Mutating a nanobody against a DUF1874 protein

The target was a DUF1874 domain-containing protein from Acidithiobacillaceae: MTIYLFNTAILTDYGTWRLSGPVAVTAVQELLHEGFQSAIGHQTTADYLTEILQLPIPLARIDAHLQVGDRAIVYRLHERQREGHLLSLAELRSTPFSFALLERLI

The starting nanobody, numbered sequentially rather than by an antibody scheme, was: EVQLLESGGGLVQPGGSLRLSCAASGRTDDIFSMGWFRQAPGKGREFVATIFVIGGFTYYGDSVKGRFTISRDNSKNTAYLQMNSLRAEDTAVYYCAAIEGPRISRSDPEGYDYWGQGTQVTVSS

Predicted complex (target, then binder):
Amino acid sequence: MTIYLFNTAILTDYGTWRLSGPVAVTAVQELLHEGFQSAIGHQTTADYLTEILQLPIPLARIDAHLQVGDRAIVYRLHERQREGHLLSLAELRSTPFSFALLERLI
Amino acid sequence: EVQLLESGGGLVQPGGSLRLSCAASGRTDDIFSMGWFRQAPGKGREFVATIFVIGGFTYYGDSVKGRFTISRDNSKNTAYLQMNSLRAEDTAVYYCAAIEGPRISRSDPEGYDYWGQGTQVTVSS
């Protein structure tokens, strides 16, 4: 069983998925505490998540493929993103967000 | 491939100090953490400490917290374990381990990709 860290809710295959939340920061820290696979593709997002989660969040440009029983913590911005615009660290700090839990059930 | 070479083990009196080194060589660009485990006779491998390249995060096993310090020399791809206030129960073979890629593991030895051959630490009572 693998737990991932995403910055978007991606359904990587046909199946049955559950998206639930919001997940409190303390619960995210507990879920990721012993290990996880990063899928955070932008350095400023990785830096911000390291700051708020107090966990080492590496930059990773991977094509994740969740198997049945895998989970992802999803960092979700609550502001519509302009196409092609990458948020700065200052912008991330001022943008409302939540965490969600994505699970592949089937 | 990554190779890990431990050094600095030896015989020490209780209350003494030792500094272990783990030099990484080969394809080290993708190492995200280096850590130490130990194994005493008749026991499984016990997590000692880990240090992450990102943010300087460090984590310690409960039995060594406050006495051991892990550090890293970025320029030499070398991790160090400073062991202070040594006790008889610290006697073990100490193994360096490393994780490759953007994956995090802390205390689970199965989460580590590369292992050294080990260095003996003996604390005489």

All structures and binding effects described here were computed, and none was measured.

The first mutant put glycine in place of Ser107, in the nanobody's CDR3 loop, and ranked far lower than the starting sequence. The serine had made a hydrogen bond to the target's Glu34. Glycine has no side chain to offer and makes a loop more flexible, and either change might explain why no reliable complex was predicted.

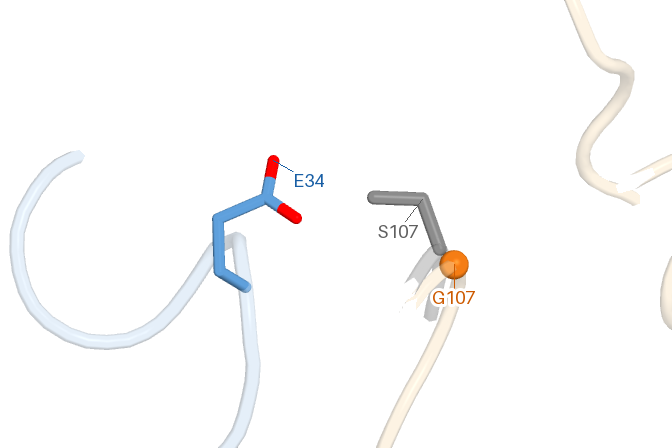
Glycine in place of Ser107 near target Glu34, with the old side chain in gray, the new residue in orange and the target in blue. In every panel, a dashed line is a polar contact in that particular model; the text counts only contacts that most of the models share.

Arginine in place of the same Ser107 came out behind in the prediction. In principle it could have turned the hydrogen bond with target Glu34 into a salt bridge, but the binding mode became uncertain. Together with glycine, this suggested that the site suited a short polar group, and serine stayed.

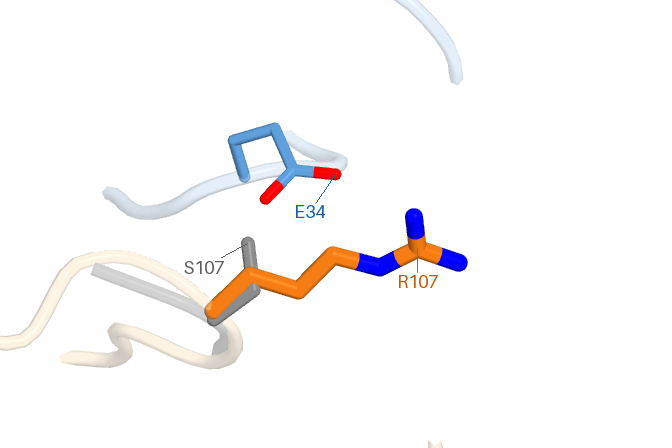
Arginine in place of Ser107, beside target Glu34.

Glutamine in place of Ile104, also in CDR3, brought a large predicted loss. Isoleucine had rested against the target's Gly35, Phe36 and Pro58, with a hydrogen bond between its backbone and that of Phe36. The mutant could not be placed with confidence, probably because a polar amide was a poor match for this nonpolar patch.

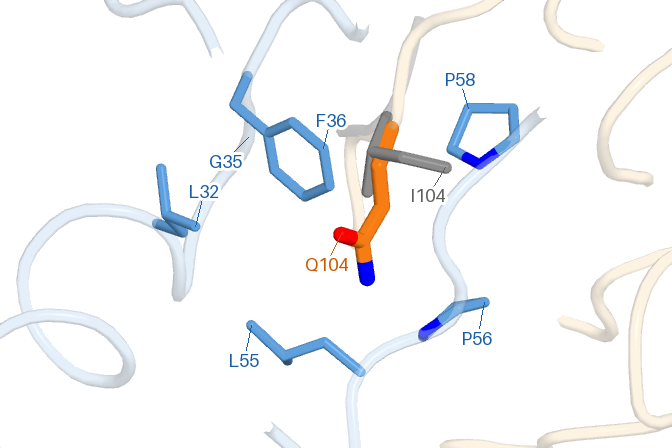
Glutamine in place of Ile104, with target Gly35, Phe36 and Pro58.

In CDR2, tryptophan in place of Phe52 made predicted affinity much lower. The phenyl ring had lain against target Pro56, whereas the mutant had no dependable bound structure. The larger ring system may have been too bulky for that space.

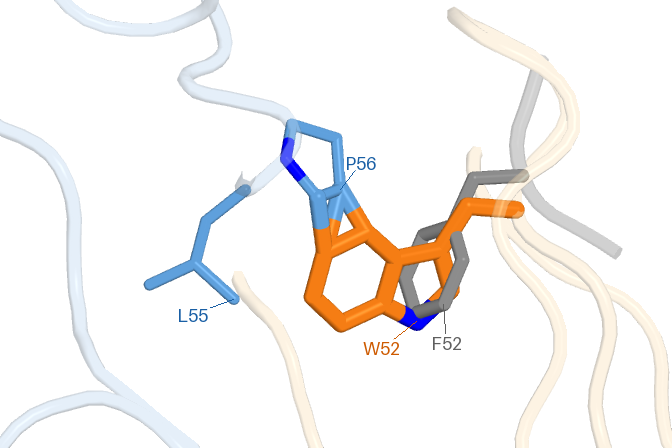
Tryptophan in place of Phe52, near target Leu55 and Pro56.

With isoleucine in place of Phe52, the predicted effect was strongly negative. The contact with target Pro56 again gave way to an uncertain complex. Being hydrophobic was apparently not enough here, and shape seemed to matter too.

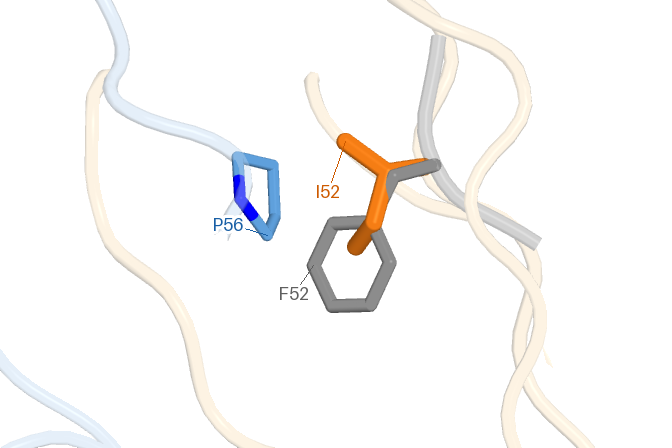
Isoleucine in place of Phe52, beside target Pro56.

Further along CDR2, isoleucine in place of Tyr59 ranked far lower. Tyrosine had only grazed the target's Gln54, Leu55 and Pro56, yet without it no convincing complex emerged. Such light contacts did not explain so large a loss.

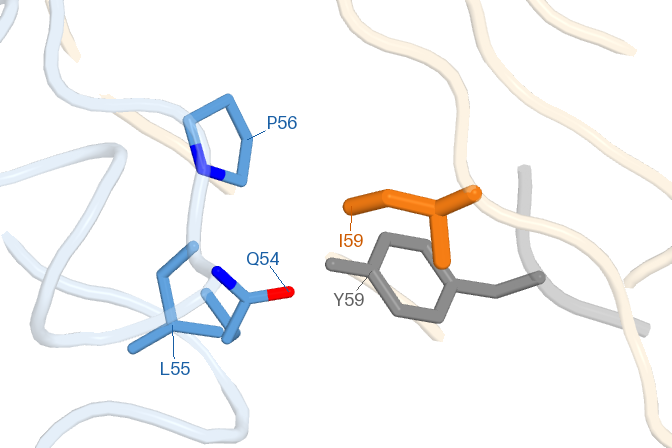
Isoleucine in place of Tyr59, with target Gln54, Leu55 and Pro56.

Back in CDR3, phenylalanine in place of Ile104 came out ahead in the prediction. It kept the backbone hydrogen bond to target Phe36 and the packing against Gly35 and Phe36, gave up Pro58, and reached His33, Glu34 and Pro56. The nanobody's Arg106 meanwhile lost its packing against target His33 and its hydrogen bond to that residue's backbone. The broad nonpolar ring probably covered enough of the target to outweigh this cost. This mutant became the parent sequence, on which the next mutation was made.

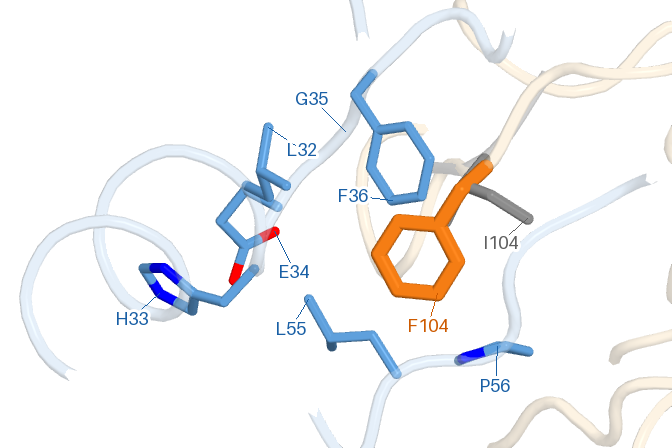
Phenylalanine in place of Ile104, among target His33, Glu34, Gly35, Phe36 and Pro56.

Arginine in place of Phe57, in CDR2, fell far behind that parent in the prediction. Phenylalanine had spanned the target's Thr50, Gln54, Leu55 and Pro56, while the arginine mutant found no well-defined position. A flexible, charged side chain was presumably a poor substitute for a flat hydrophobic face.

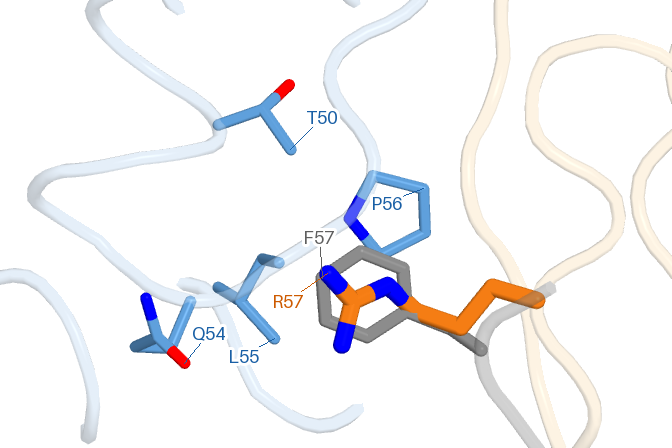
Arginine in place of Phe57, with target Thr50, Gln54, Leu55 and Pro56.

Serine in place of Pro102, in CDR3, gave a predicted gain. Proline had used its backbone to hydrogen-bond with target Gln37 and Ser38, and had touched Pro58 and Ala60. Serine kept all of this except Pro58 and added a side-chain hydrogen bond to Gln37, while the nanobody's Arg106 settled against target His33 again. A small polar residue may have suited this polar strand better, or relieved a constraint imposed by the proline ring. Ser102 joined Phe104 in the parent sequence.

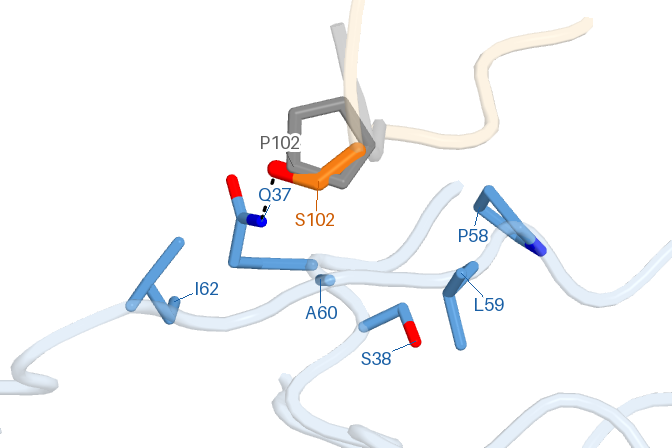
Serine in place of Pro102, with target Gln37, Ser38, Pro58 and Ala60.

Lysine in place of Arg106, in the same loop, left predicted affinity about unchanged. Both residues formed a salt bridge and a backbone hydrogen bond with target Glu34, and both leaned on His33. Lysine gave up packing against Glu34 but gained a hydrogen bond to the His33 backbone. Either long, positive side chain seemed to serve, and arginine was retained.

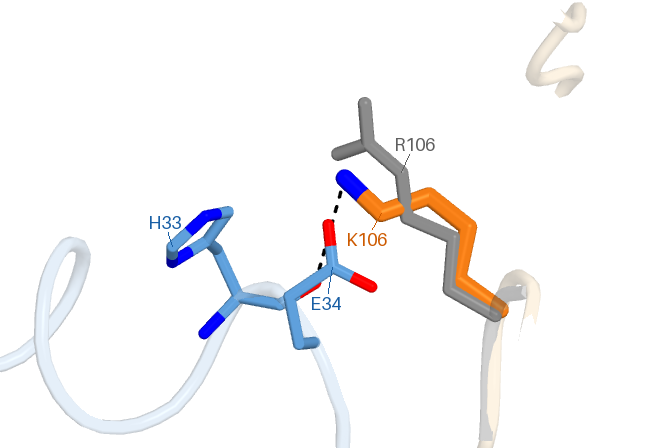
Lysine in place of Arg106, beside target His33 and Glu34.

Asparagine in place of the nanobody's Ser102 ranked about level with the parent sequence. It preserved the backbone hydrogen bonds to target Gln37 and Ser38 and the contact with Ala60, but lacked serine's side-chain bond to Gln37. That bond alone was therefore unlikely to explain serine's advantage over proline. Serine stayed.

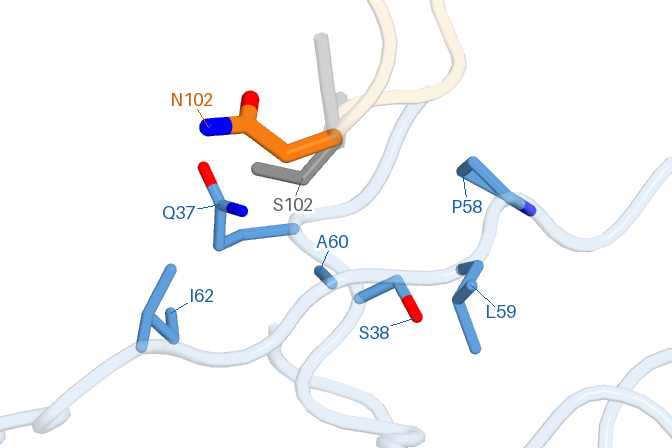
Asparagine in place of Ser102, with target Gln37, Ser38 and Ala60.

Proline in place of Ser105, in CDR3, produced a large predicted loss. Serine had merely brushed target Glu34 and Gly35, and proline made no consistent contact. The damage showed in its neighbours: Phe104 came away from target Glu34 and Gly35, and Arg106 lost its backbone hydrogen bond with Glu34, though it gained a bond to His33. Proline's restricted backbone probably distorted the stretch of loop that paired with the target.

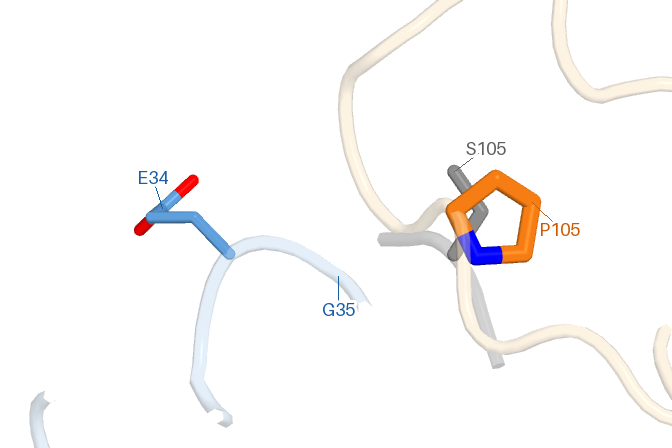
Proline in place of Ser105, near target Glu34 and Gly35.

For leucine in place of Arg103, nearby in CDR3, the predicted effect was negative. Each made only marginal contact with the target's Phe36, Gln37 and Pro58, so the contacts offered no explanation.

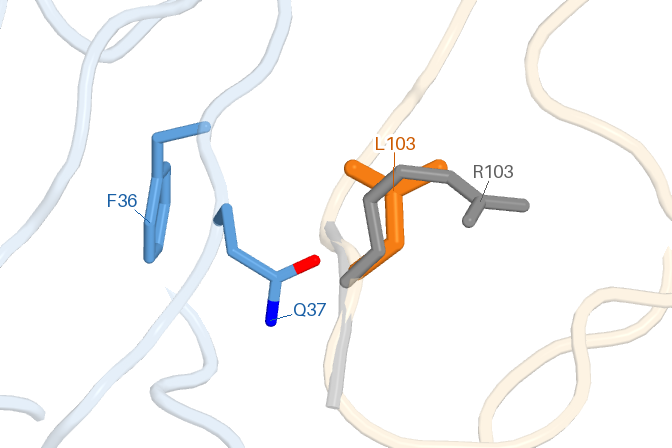
Leucine in place of Arg103, near target Phe36 and Gln37.

Tyrosine in place of Phe57, in CDR2, ranked lower. The ring still met target Thr50, Gln54 and Pro56, but no longer Leu55. The added hydroxyl may have shifted the ring or been costly to bury. As with arginine, the site seemed to prefer a wholly nonpolar side chain.

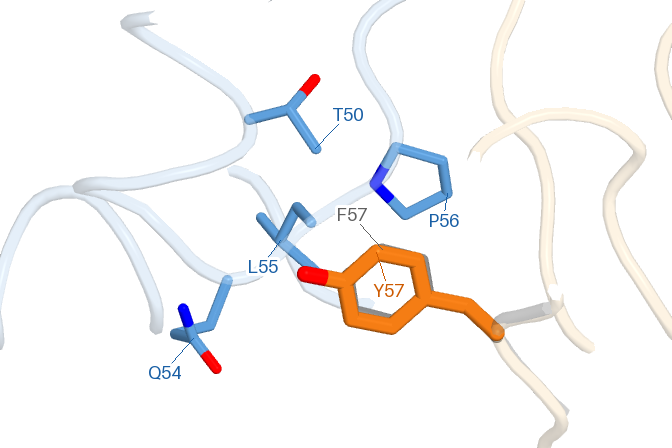
Tyrosine in place of Phe57, with target Thr50, Gln54, Leu55 and Pro56.

With phenylalanine in place of the nanobody's Ser102, predicted affinity was lower. The ring reached target Ile62 as well as Ala60, and the backbone bond to Ser38 survived, but both hydrogen bonds to Gln37 disappeared. Extra packing, including a new contact between nanobody Arg103 and target Gln37, apparently did not compensate.

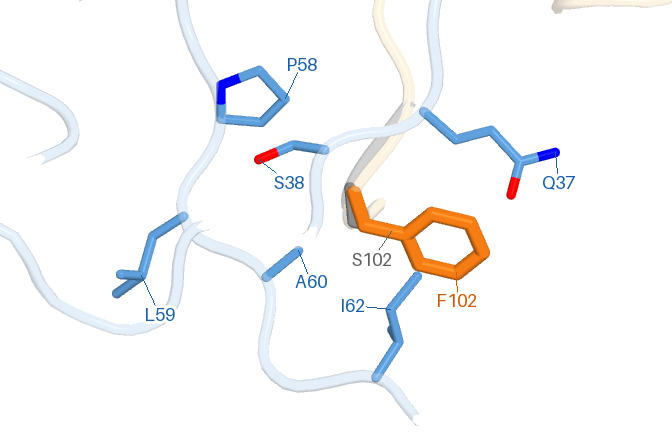
Phenylalanine in place of Ser102, with target Gln37, Ser38, Ala60 and Ile62.

Arginine in place of Phe104, in CDR3, came out far behind in the prediction. The ring had covered the target from His33 to Phe36, along with Pro56, and without it the model gave no trustworthy complex. Like glutamine earlier, arginine was probably too polar for this patch.

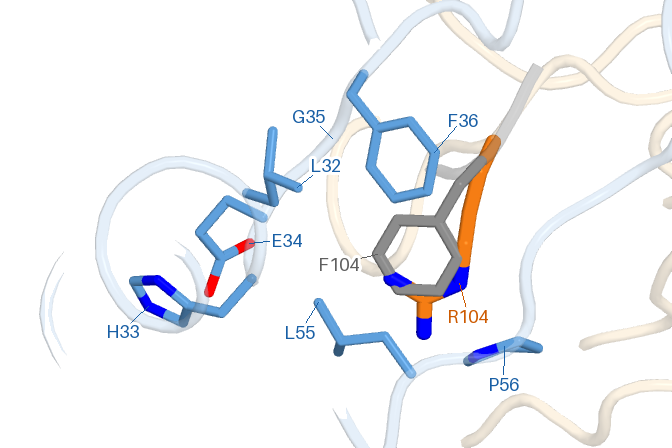
Arginine in place of Phe104, laid onto the parent's pose, with target His33 to Phe36 and Pro56.

Proline in place of Phe52, in CDR2, ranked higher. It touched target Pro56, as phenylalanine had, and the other changes lay elsewhere. The nanobody's Tyr59 now also met Pro56, and its Arg103 met target Gln37, while its Phe104 lost packing with target Glu34 and Gly35, and its Arg106 with His33. Proline's compact ring may have shaped CDR2 or let its neighbours approach in a way that tryptophan and branched isoleucine could not, although those were tried on an earlier parent. Pro52 was carried forward.

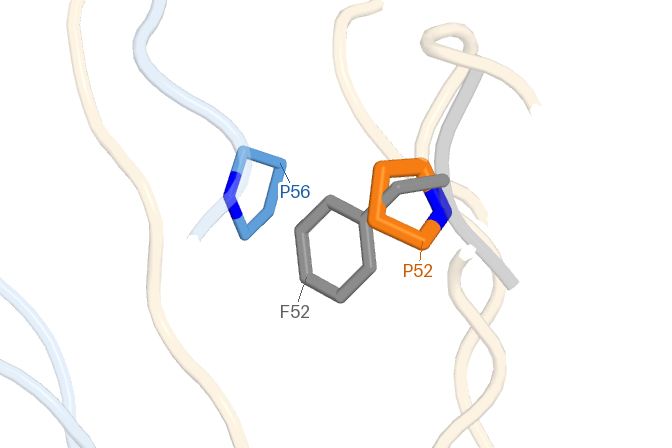
Proline in place of Phe52, beside target Pro56.

On this parent sequence, glycine in place of Phe104 had a strongly negative predicted effect. Phenylalanine had been lying against target Phe36 and Pro56, with its backbone bonded to Phe36. Glycine could in principle make the same bond, yet the complex became uncertain, suggesting that the pairing needed a substantial nonpolar side chain to hold it.

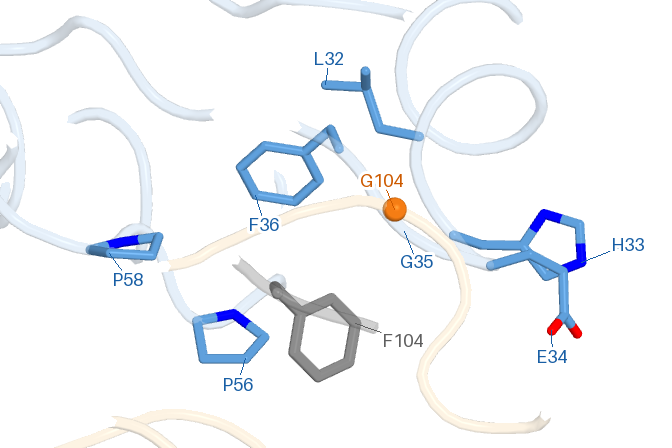
Glycine in place of Phe104, laid onto the parent's pose, with target Phe36, Pro56 and Pro58.

Valine in place of the nanobody's Ser102 brought a predicted loss. It kept the backbone bonds to target Gln37 and Ser38 and added packing against Ala60 and Ile62, but could not make serine's side-chain bond to Gln37. The nanobody's Phe32, in CDR1, also lost contact with target Ile57, as did its Tyr59 with target Pro56. Once again a nonpolar side chain seemed less suited here than a small polar one.

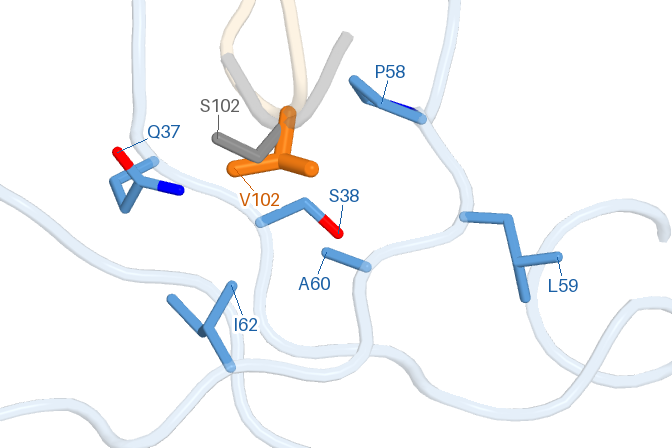
Valine in place of Ser102, with target Gln37, Ser38, Ala60 and Ile62.

The best design overall thus carried proline in place of Phe52, serine in place of Pro102 and phenylalanine in place of Ile104. It ranked far higher than the starting nanobody, and its interface was predicted with confidence.

Its sequence was: EVQLLESGGGLVQPGGSLRLSCAASGRTDDIFSMGWFRQAPGKGREFVATIPVIGGFTYYGDSVKGRFTISRDNSKNTAYLQMNSLRAEDTAVYYCAAIEGSRFSRSDPEGYDYWGQGTQVTVSS

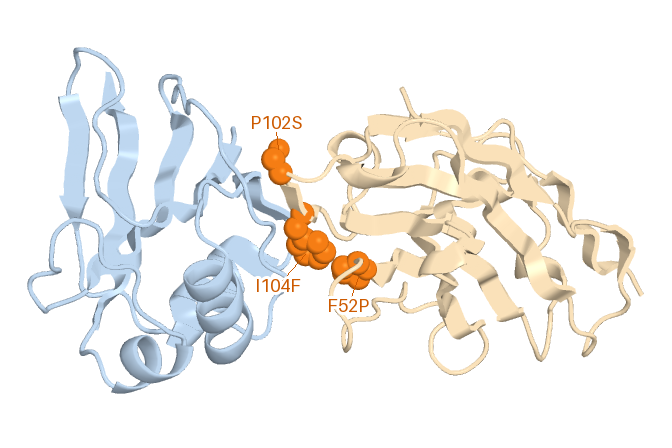
The whole final complex, with the target in pale blue, the nanobody in pale orange, and the side chains of Pro52, Ser102 and Phe104 as orange spheres.

Taken together, the predictions favored a binder whose CDR3 backbone paired with the target's Ser38, Phe36 and Glu34 through positions 102, 104 and 106. They preferred a small polar residue at 102, either serine or asparagine, and a large hydrophobic one at 104, with phenylalanine ahead of isoleucine. Facing target Glu34, they accepted arginine or lysine at 106 and favored serine at 107. In CDR2, gathered around target Pro56, they favored compact proline at 52 and phenylalanine at 57, supported by Tyr59 and by the nanobody's Ile54 and CDR1 Phe32, the last two never having been varied.

The predictions argued against polar residues or glycine at binder position 104, hydrophobic side chains at 102, proline at 105, glycine or arginine at 107, added polarity at 57, and tryptophan or isoleucine at 52. They also advised care with Tyr59, Arg103 and Ser105, which had hardly met the target when they were mutated, yet whose replacements each lowered predicted affinity.